# Designing a helical binder against a RelE-family toxin

The most distinctive residue of this site was an isoleucine on a helix of the target, with five binder side chains gathered around it. The target was a type II toxin-antitoxin mRNA interferase toxin of the RelE/StbE family, from the Patescibacteria group. Toxins of this family cut messenger RNA and are held in check by a partner antitoxin.

Target sequence: MEIILSHDASKQYKRLPISDKTKINKKLITLYQDPYGGKKLAGELEGIRSLRVWPYCILYAINKKTNMVEMHKIAHRQSVYK

Starting binder sequence: SSDEGLSEEEKKEKRKKMLRTAIRIIARMIRNMMKEAKEAGEDKKEKYRKAIMEMMEFRMEYIAKLAALQ

Here is the predicted structure of the unmutated complex.
Amino acid sequence: MEIILSHDASKQYKRLPISDKTKINKKLITLYQDPYGGKKLAGELEGIRSLRVWPYCILYAINKKTNMVEMHKIAHRQSVYK
Amino acid sequence: SSDEGLSEEEKKEKRKKMLRTAIRIIARMIRNMMKEAKEAGEDKKEKYRKAIMEMMEFRMEYIAKLAALQ
Repeated sequence: MEIILSHDASKQYKRLPISDKTKINKKLITLYQDPYGGKKLAGELEGIRSLRVWPYCILYAINKKTNMVEMHKIAHRQSVYK
Repeated sequence: SSDEGLSEEEKKEKRKKMLRTAIRIIARMIRNMMKEAKEAGEDKKEKYRKAIMEMMEFRMEYIAKLAALQ
């Protein structure tokens, strides 16, 4: 199963300091090993999962049709749900 | 994404395949970090060196996990 970043997630990733990119990279490997490991969100965010990489959160969905993990957002935890 | 109905041998092979893929992806991440380090300013090169070393150690952890399954 491949991981793909949205345009927004890609822009957010590219502007991160290298130390934070490294933390994200390591977390992405764990996500590849277990895509269902993130916290399932409810309500308006149903179908979205959250993975914490302090001080950021990664919002992602699993697309079973394409067999891909789609990363939607990488944002500071205070603003990730806005 | 289910292991139901899989033998212990099939579960083990599935885990090996996942570890091999992770090792390959980490190697690609390291290569991308090295390319980015070449373009970085001198004030950032030590941070890149540390990050690359960390990812190399991370990759070695996965290699060790794969070896343990032999």

That isoleucine was the target's Ile29. In the 70-residue starting binder, Ile25, Ile26 and Met29 on helix 1 and Phe58 and Tyr62 on helix 2 all lay against it. To one side, the binder's Met33, Tyr48 and Ala51 covered the target's Ile18; to the other, Met18 and Tyr62 met its Gln33. Two lysines gave the site its charge: Lys21 formed a salt bridge with the binder's Glu36, and Lys26 formed one with Glu54.

Everything here is computed: a structure prediction model's interface score, not a laboratory assay, decided how each variant compared. "The parent" means the best design so far, and each variant was built from it.

## 1. Positions 1, 22 and 36

It was serine 1 to threonine, alanine 22 to glycine and glutamate 36 to tryptophan that were being evaluated, and the resulting binder was predicted to be a much looser binder of the target than the parent, which stayed in place. Ser1, in a loop, had no steady contact to lose. Ala22, on helix 1, lightly met the target's Ile29 and Gln33, while Glu36 paired with its Lys21. The model found no placement for the variant that it could trust, so its new contacts cannot be read. Tryptophan carries no charge to pair with Lys21, which may have contributed, but the three edits were not separated.

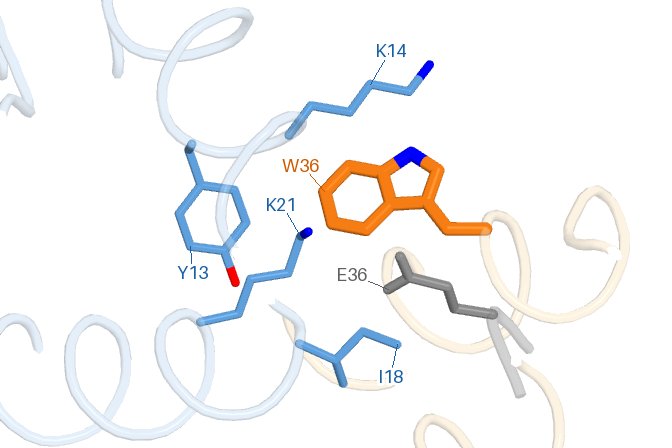
Glutamate 36 to tryptophan, with the old side chain in gray, the new one in orange and the target's Tyr13, Lys14, Ile18 and Lys21 in blue. In every panel, a dashed line is a polar contact in that particular model; only those that persist from model to model count as bonds in the text.

## 2. Positions 1, 26 and 33

In the variant with serine 1 to glycine, isoleucine 26 to phenylalanine and methionine 33 to arginine, the interaction with the target was predicted to be greatly weakened, and the parent was kept. Ile26 had rested on the target's Ile29, and Met33 on its Ile18; Ser1 again had touched nothing steadily. No reliable placement emerged. Arginine would put a positive charge where an uncharged side chain had met Ile18, a plausible part of the trouble, though phenylalanine 26 could also have mattered.

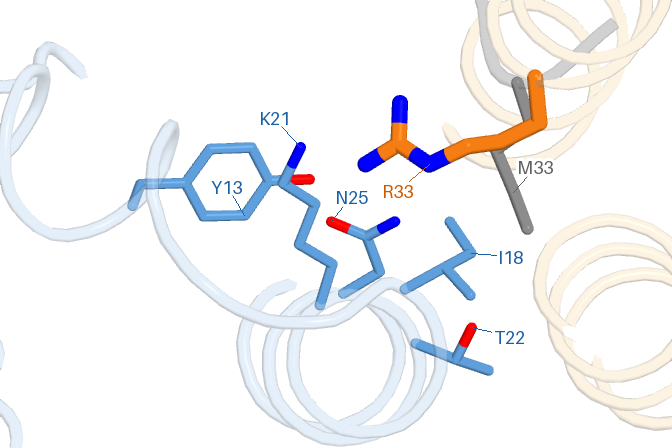
Methionine 33 to arginine, laid onto the earlier pose, with the target's Ile18, Lys21, Thr22 and Asn25 among the residues drawn.

## 3. Positions 33 and 45

The variant with methionine 33 to phenylalanine and lysine 45 to arginine was predicted to bind the target more avidly than the parent, and it became the new parent. On helix 1, Met33 had met only the target's Ile18; Phe33 reached Ile18, Lys21 and Thr22. Position 45, on helix 2, had no steady target contact before or after. The larger aromatic side chain probably covered more of the target's surface, although arginine 45 came along with it.

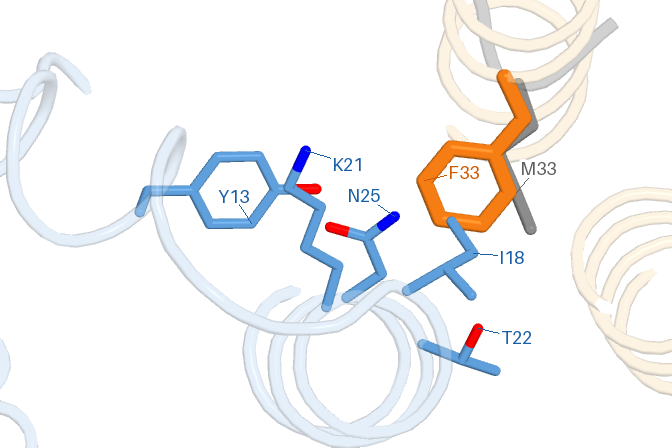
Methionine 33 to phenylalanine, with the target's Ile18, Lys21 and Thr22 among the residues drawn.

## 4. Positions 33 and 70

It was phenylalanine 33 to methionine, together with glutamine 70 to leucine, that was being evaluated, and the resulting binder was predicted to be a looser binder of the target than the parent, which was retained. Phe33 had lain across the target's Ile18, Lys21 and Thr22; Met33 made only light contact with Ile18, Thr22 and Asn25. Position 70, in a loop, made no steady contact either way. Met55 gained contact with Lys26, but that evidently did not compensate. Methionine lacks the aromatic ring, and this result mirrored the previous one.

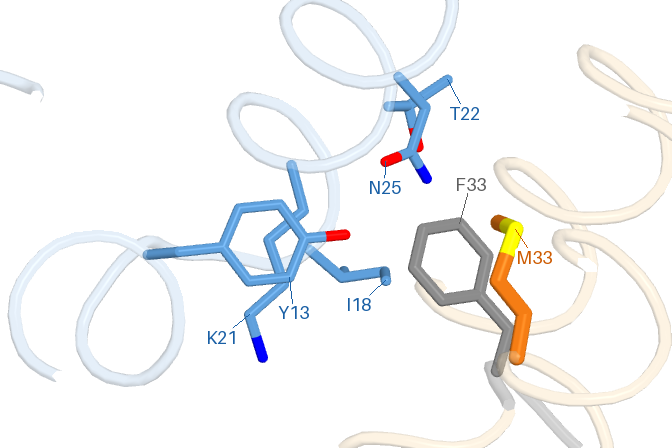
Phenylalanine 33 to methionine, with the target's Ile18, Lys21, Thr22 and Asn25 among the residues drawn.

## 5. Positions 19, 36 and 62

In the variant with leucine 19 to glutamine, glutamate 36 to glutamine and tyrosine 62 to phenylalanine, the interaction with the target was predicted to be greatly weakened, so the parent stood. Leu19 had lightly met the target's Gln33, Glu36 had paired with Lys21, and Tyr62 had lain on Ile29. The model offered no dependable pose. Glutamine is close to glutamate in size but uncharged, so it could not keep the salt bridge; how much that mattered beside the other two edits is unknown.

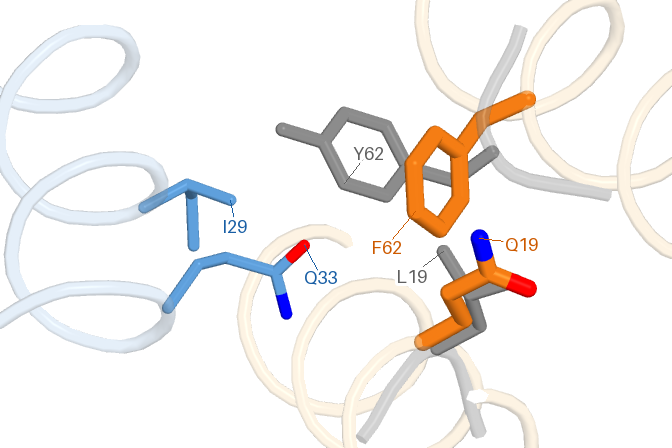
Tyrosine 62 to phenylalanine and leucine 19 to glutamine, laid onto the earlier pose, with the target's Ile29 and Gln33.

## 6. Positions 33 and 36

The variant with phenylalanine 33 to aspartate and glutamate 36 to leucine was expected to bind the target far less avidly than the parent, which was carried on. Phe33 had covered the target's Ile18, Lys21 and Thr22, and Glu36 had bridged to Lys21. Neither new side chain could be placed with confidence. Aspartate is small and charged, a poor substitute for an aromatic ring against Ile18, but leucine 36 also gave up the salt bridge, and the two effects cannot be told apart.

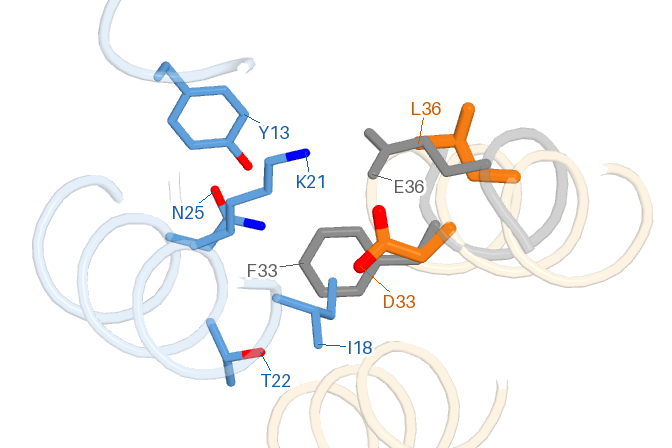
Phenylalanine 33 to aspartate and glutamate 36 to leucine, laid onto the earlier pose, with the target's Ile18, Lys21 and Thr22 among the residues drawn.

## 7. Positions 28, 33 and 55

It was arginine 28 to alanine, phenylalanine 33 to tyrosine and methionine 55 to glutamine that were being evaluated, and the resulting binder was predicted to be a much looser binder of the target than the parent, which did not change. Arg28 had only grazed the target's Glu2. Phe33 had covered Ile18, Lys21 and Thr22, and Met55, on helix 2, had met Thr22 and Asn25. The variant had no trustworthy pose. Tyrosine and glutamine both brought polar groups to positions held by nonpolar side chains, which may have hurt.

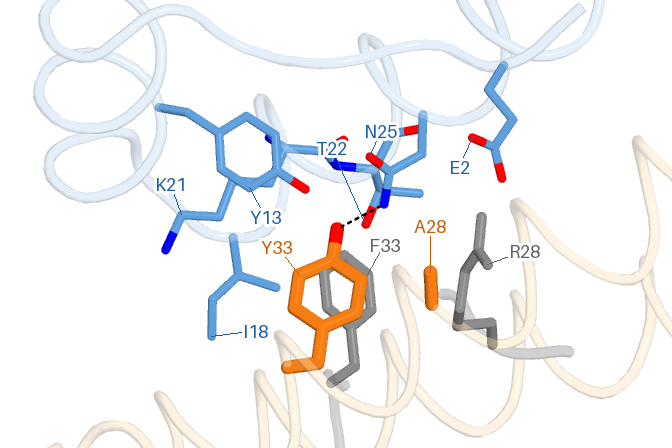
Phenylalanine 33 to tyrosine and arginine 28 to alanine, with the target's Glu2, Ile18, Lys21 and Thr22 among the residues drawn.

## 8. Positions 33 and 36

In the variant with phenylalanine 33 to tyrosine and glutamate 36 to aspartate, the interaction with the target was predicted to be greatly weakened, and the parent remained. The binder shifted on the target, and neither Tyr33 nor Asp36 kept a steady contact. Glu54 also came away from the target's Lys26, and Met55 from its Asn25. Aspartate keeps the negative charge of glutamate but is shorter, so charge alone may not suffice at position 36; tyrosine 33 leaves that uncertain.

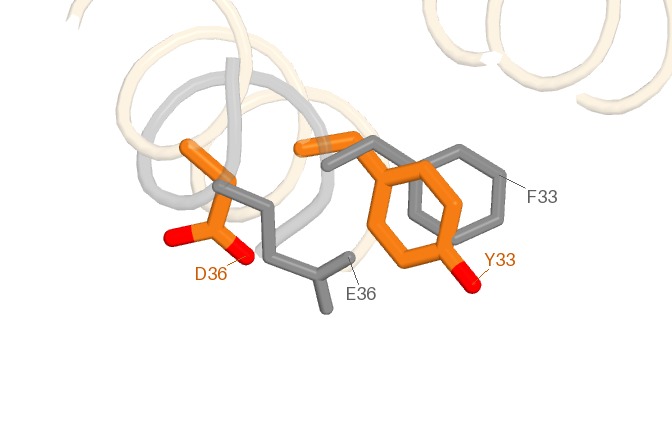
Phenylalanine 33 to tyrosine and glutamate 36 to aspartate, with the old binder laid onto the new pose and no target residue close enough to be drawn.

## 9. Positions 15, 51 and 54

The variant with arginine 15 to lysine, alanine 51 to valine and glutamate 54 to leucine was predicted to bind the target far less avidly than the parent, which was kept. Arg15 had hydrogen-bonded to the target's Gln33, Ala51 had sat against Ile18, and Glu54 had touched Thr22 while bridging to Lys26. No pose could be relied on. Leucine cannot form a salt bridge with Lys26, a likely cost, but one that was not isolated here.

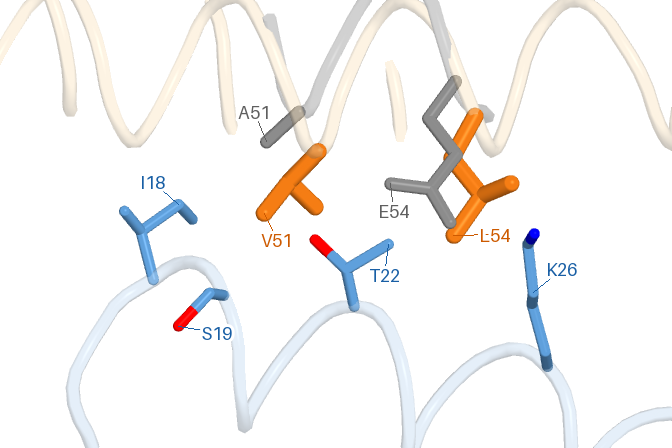
Glutamate 54 to leucine and alanine 51 to valine, laid onto the earlier pose, with the target's Ile18, Ser19, Thr22 and Lys26.

## 10. Positions 26, 28 and 55

It was isoleucine 26 to methionine, arginine 28 to tyrosine and methionine 55 to histidine that were being evaluated, and the resulting binder was predicted to be a looser binder of the target than the parent, which held its place. Met26 still lay on the target's Ile29. His55 kept Thr22 and Asn25 and added a hydrogen bond to Asn25, while Tyr28 lost the faint contact with Glu2. Elsewhere, Phe33 let go of Ile18 and Thr22, and Ala51 let go of Ile18. The new hydrogen bond apparently did not make up for that lost nonpolar contact.

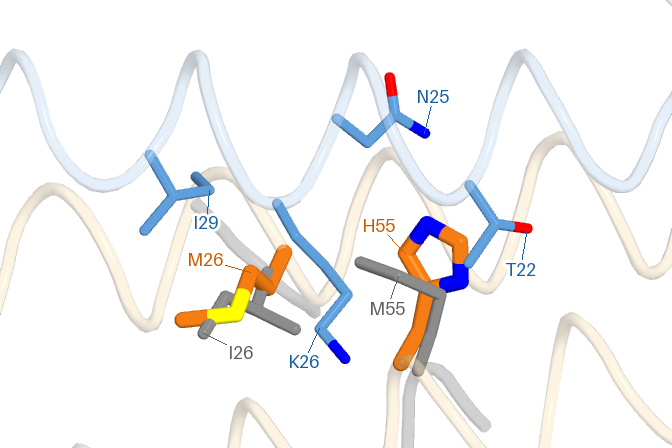
Methionine 55 to histidine and isoleucine 26 to methionine, with the target's Thr22, Asn25, Lys26 and Ile29.

## 11. Positions 26 and 54

In the variant with isoleucine 26 to leucine and glutamate 54 to histidine, the interaction with the target was predicted to be greatly weakened, leaving the parent as it was. Ile26 had rested on the target's Ile29, and Glu54 had bridged to Lys26. The model now placed the binder differently, with neither new side chain in steady contact. Histidine lacks glutamate's negative charge, which may have cost the hold on Lys26, though leucine 26 cannot be ruled out as a cause.

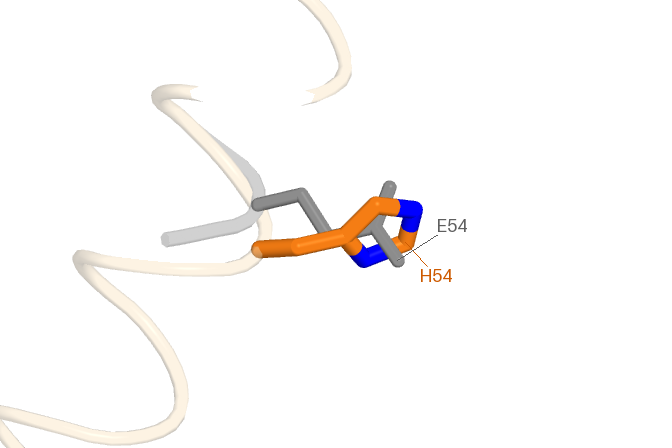
Glutamate 54 to histidine, with the old binder laid onto the new pose and no target residue close enough to be drawn.

## 12. Positions 18 and 54

The variant with methionine 18 to glutamate and glutamate 54 to asparagine was expected to bind the target far less avidly than the parent, which was retained. Met18 had met the target's Gln33 with its side chain and hydrogen-bonded to it through its backbone; Glu54 had held Lys26 and touched Thr22. No convincing pose was found. Asparagine is neutral and cannot replace the salt bridge, but glutamate 18 may have contributed too.

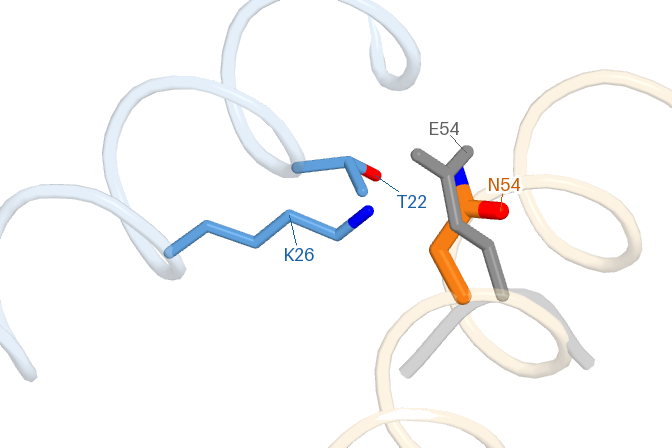
Glutamate 54 to asparagine, laid onto the earlier pose, with the target's Thr22 and Lys26.

## 13. Positions 22 and 54

It was alanine 22 to valine and glutamate 54 to valine that were being evaluated, and the resulting binder was predicted to be a much looser binder of the target than the parent, which went forward unchanged. Ala22 had lightly met the target's Ile29 and Gln33, and Glu54 had bridged to Lys26. The binder took up a different pose in which neither valine made steady contact. Valine 54 has no charge to offer Lys26; whether valine 22 helped or harmed cannot be judged from this pair.

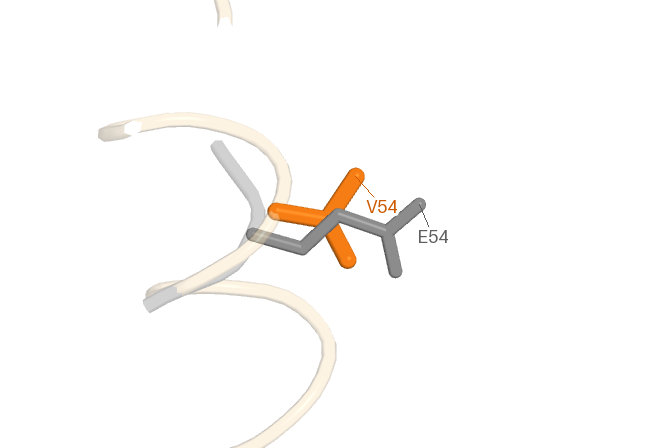
Glutamate 54 to valine, with the old binder laid onto the new pose and no target residue close enough to be drawn.

## 14. Positions 21, 22 and 56

In the variant with threonine 21 to leucine, alanine 22 to leucine and methionine 56 to lysine, the interaction with the target was predicted to be strengthened, and this variant became the new parent. Ala22 had made only slight contact; Leu22 lay firmly against the target's Ile29, Tyr32 and Gln33. Tyr62 also gained a hydrogen bond to Gln33. Positions 21 and 56 had no steady contact before or after. Leucine's larger nonpolar side chain probably helped by filling space that alanine left open, though the three edits arrived together.

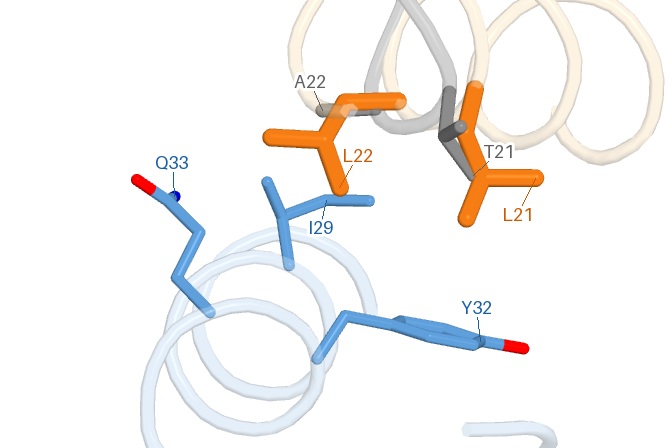
Alanine 22 to leucine and threonine 21 to leucine, with the target's Ile29, Tyr32 and Gln33.

## 15. Positions 18 and 29

The variant with methionine 18 to phenylalanine and methionine 29 to tryptophan was predicted to bind the target far less avidly than the parent, which was kept. Locally, little looked wrong: Phe18 met the target's Tyr32 and Gln33 more fully than Met18 had, and Trp29 kept Asn25, Leu28 and Ile29. But Leu22 lost Gln33, Ile25 lost Ile29, and Phe33 lost Thr22. The bulkier rings may have pushed neighbors aside, yet these contacts do not fully explain so large a drop.

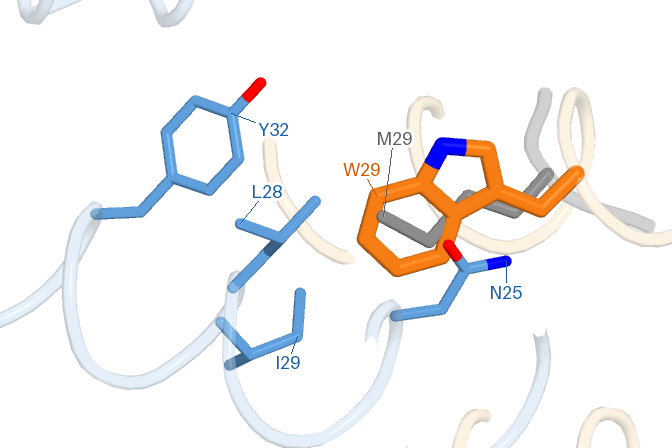
Methionine 29 to tryptophan, with the target's Asn25, Leu28, Ile29 and Tyr32.

## 16. Positions 33, 51 and 58

It was phenylalanine 33 to glutamate, alanine 51 to phenylalanine and phenylalanine 58 to tyrosine that were being evaluated, and the resulting binder was predicted to be a much looser binder of the target than the parent, which stayed. Phe33 had covered the target's Ile18, Lys21 and Thr22, Ala51 had sat on Ile18, and Phe58 had lain on Lys26 and Ile29. The variant could not be placed reliably. Glutamate 33 would bring charge to Ile18 in place of a nonpolar ring, one possible cause among three.

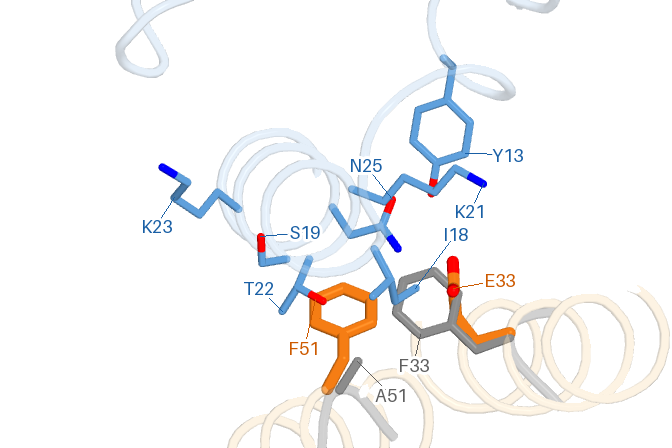
Phenylalanine 33 to glutamate and alanine 51 to phenylalanine, laid onto the earlier pose, with the target's Ile18, Lys21 and Thr22 among the residues drawn.

## 17. Positions 26 and 62

In the variant with isoleucine 26 to serine and tyrosine 62 to histidine, the interaction with the target was predicted to be greatly weakened, and the parent was unchanged. Ser26 no longer reached the target's Ile29. His62 touched Ile29 only lightly and lost the hydrogen bond that Tyr62 had made to Gln33; Met29 also lost Leu28. Serine is small and polar, so it probably left Ile29 less well covered, with histidine 62 adding to the loss.

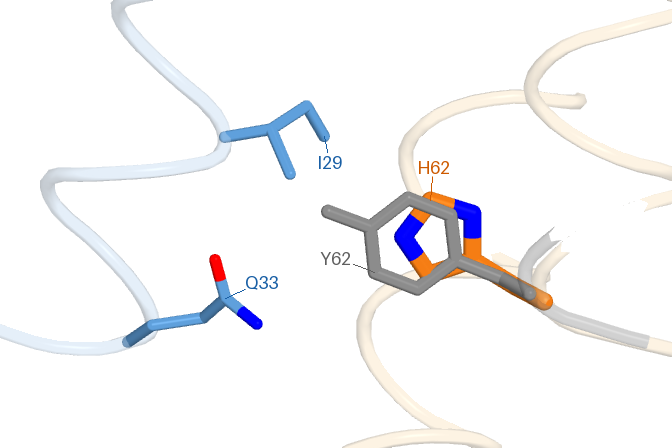
Tyrosine 62 to histidine, with the target's Ile29 and Gln33.

## 18. Positions 33, 54 and 58

The variant with phenylalanine 33 to tyrosine, glutamate 54 to leucine and phenylalanine 58 to aspartate was expected to bind the target far less avidly than the parent, which was not replaced. Phe33 had covered the target's Ile18, Lys21 and Thr22, Glu54 had bridged to Lys26, and Phe58 had lain on Lys26 and Ile29. No pose earned confidence. Leucine 54 removed the charge facing Lys26, and aspartate 58 removed an aromatic ring from Ile29; either could have been costly.

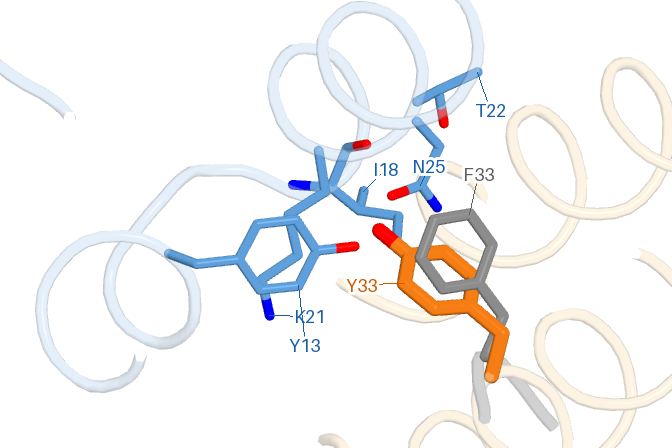
Phenylalanine 33 to tyrosine, laid onto the earlier pose, with the target's Ile18, Lys21 and Thr22 among the residues drawn.

## The final design

The overall best was the variant from section 14, which carried phenylalanine 33, arginine 45, leucine 21, leucine 22 and lysine 56. It was predicted to bind far more tightly than the starting design, with a confidently modelled interface.

Final binder sequence: SSDEGLSEEEKKEKRKKMLRLLIRIIARMIRNFMKEAKEAGEDKREKYRKAIMEMKEFRMEYIAKLAALQ

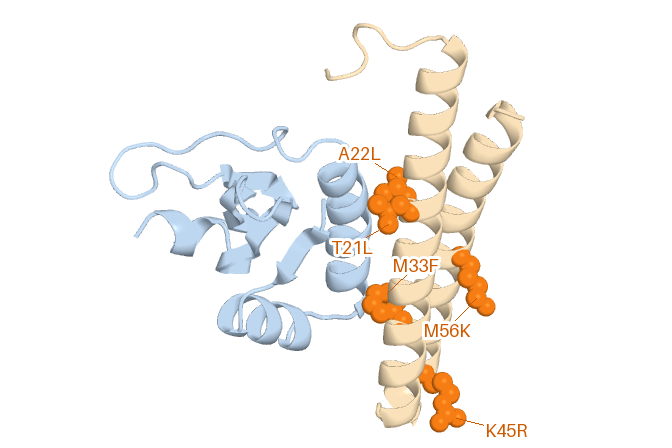
The whole final complex, with the target in pale blue, the binder in pale orange and the side chains that differ from the start as orange spheres.

## What this target wants from a binder

The predictions favored a nonpolar surface over the target's Ile29, flanked by acids facing its lysines. On helix 1, Leu22, Ile25, Ile26 and Met29 covered Ile29, with Phe58 and Tyr62 joining from helix 2. Leucine at 22 looked better than alanine, while glycine and valine appeared only in losing combinations. At 26, methionine kept the contact but serine lost it.

Around the target's Ile18, the predictions favored phenylalanine at 33, beside Tyr48 and Ala51. The exchanges with methionine, in both directions, are the best evidence in the series, since the accompanying edits touched nothing. Arginine, aspartate, glutamate and tyrosine at 33 all fell far behind, though always with other edits.

Glutamate was favored at 36, facing Lys21, and at 54, facing Lys26. Every replacement tried at either position accompanied a large predicted loss, including the shorter aspartate at 36, but none was tested alone. Tyr62 is worth keeping for its contact with Ile29 and its hydrogen bond to Gln33, and Met55 for Thr22 and Asn25.

What the predictions advise against is neutralizing those acids, placing charge at 33, or adding bulk at 18, 29 or 51 without checking the neighbors. Ile25 and Tyr48 were never varied, so their importance rests on their contacts alone.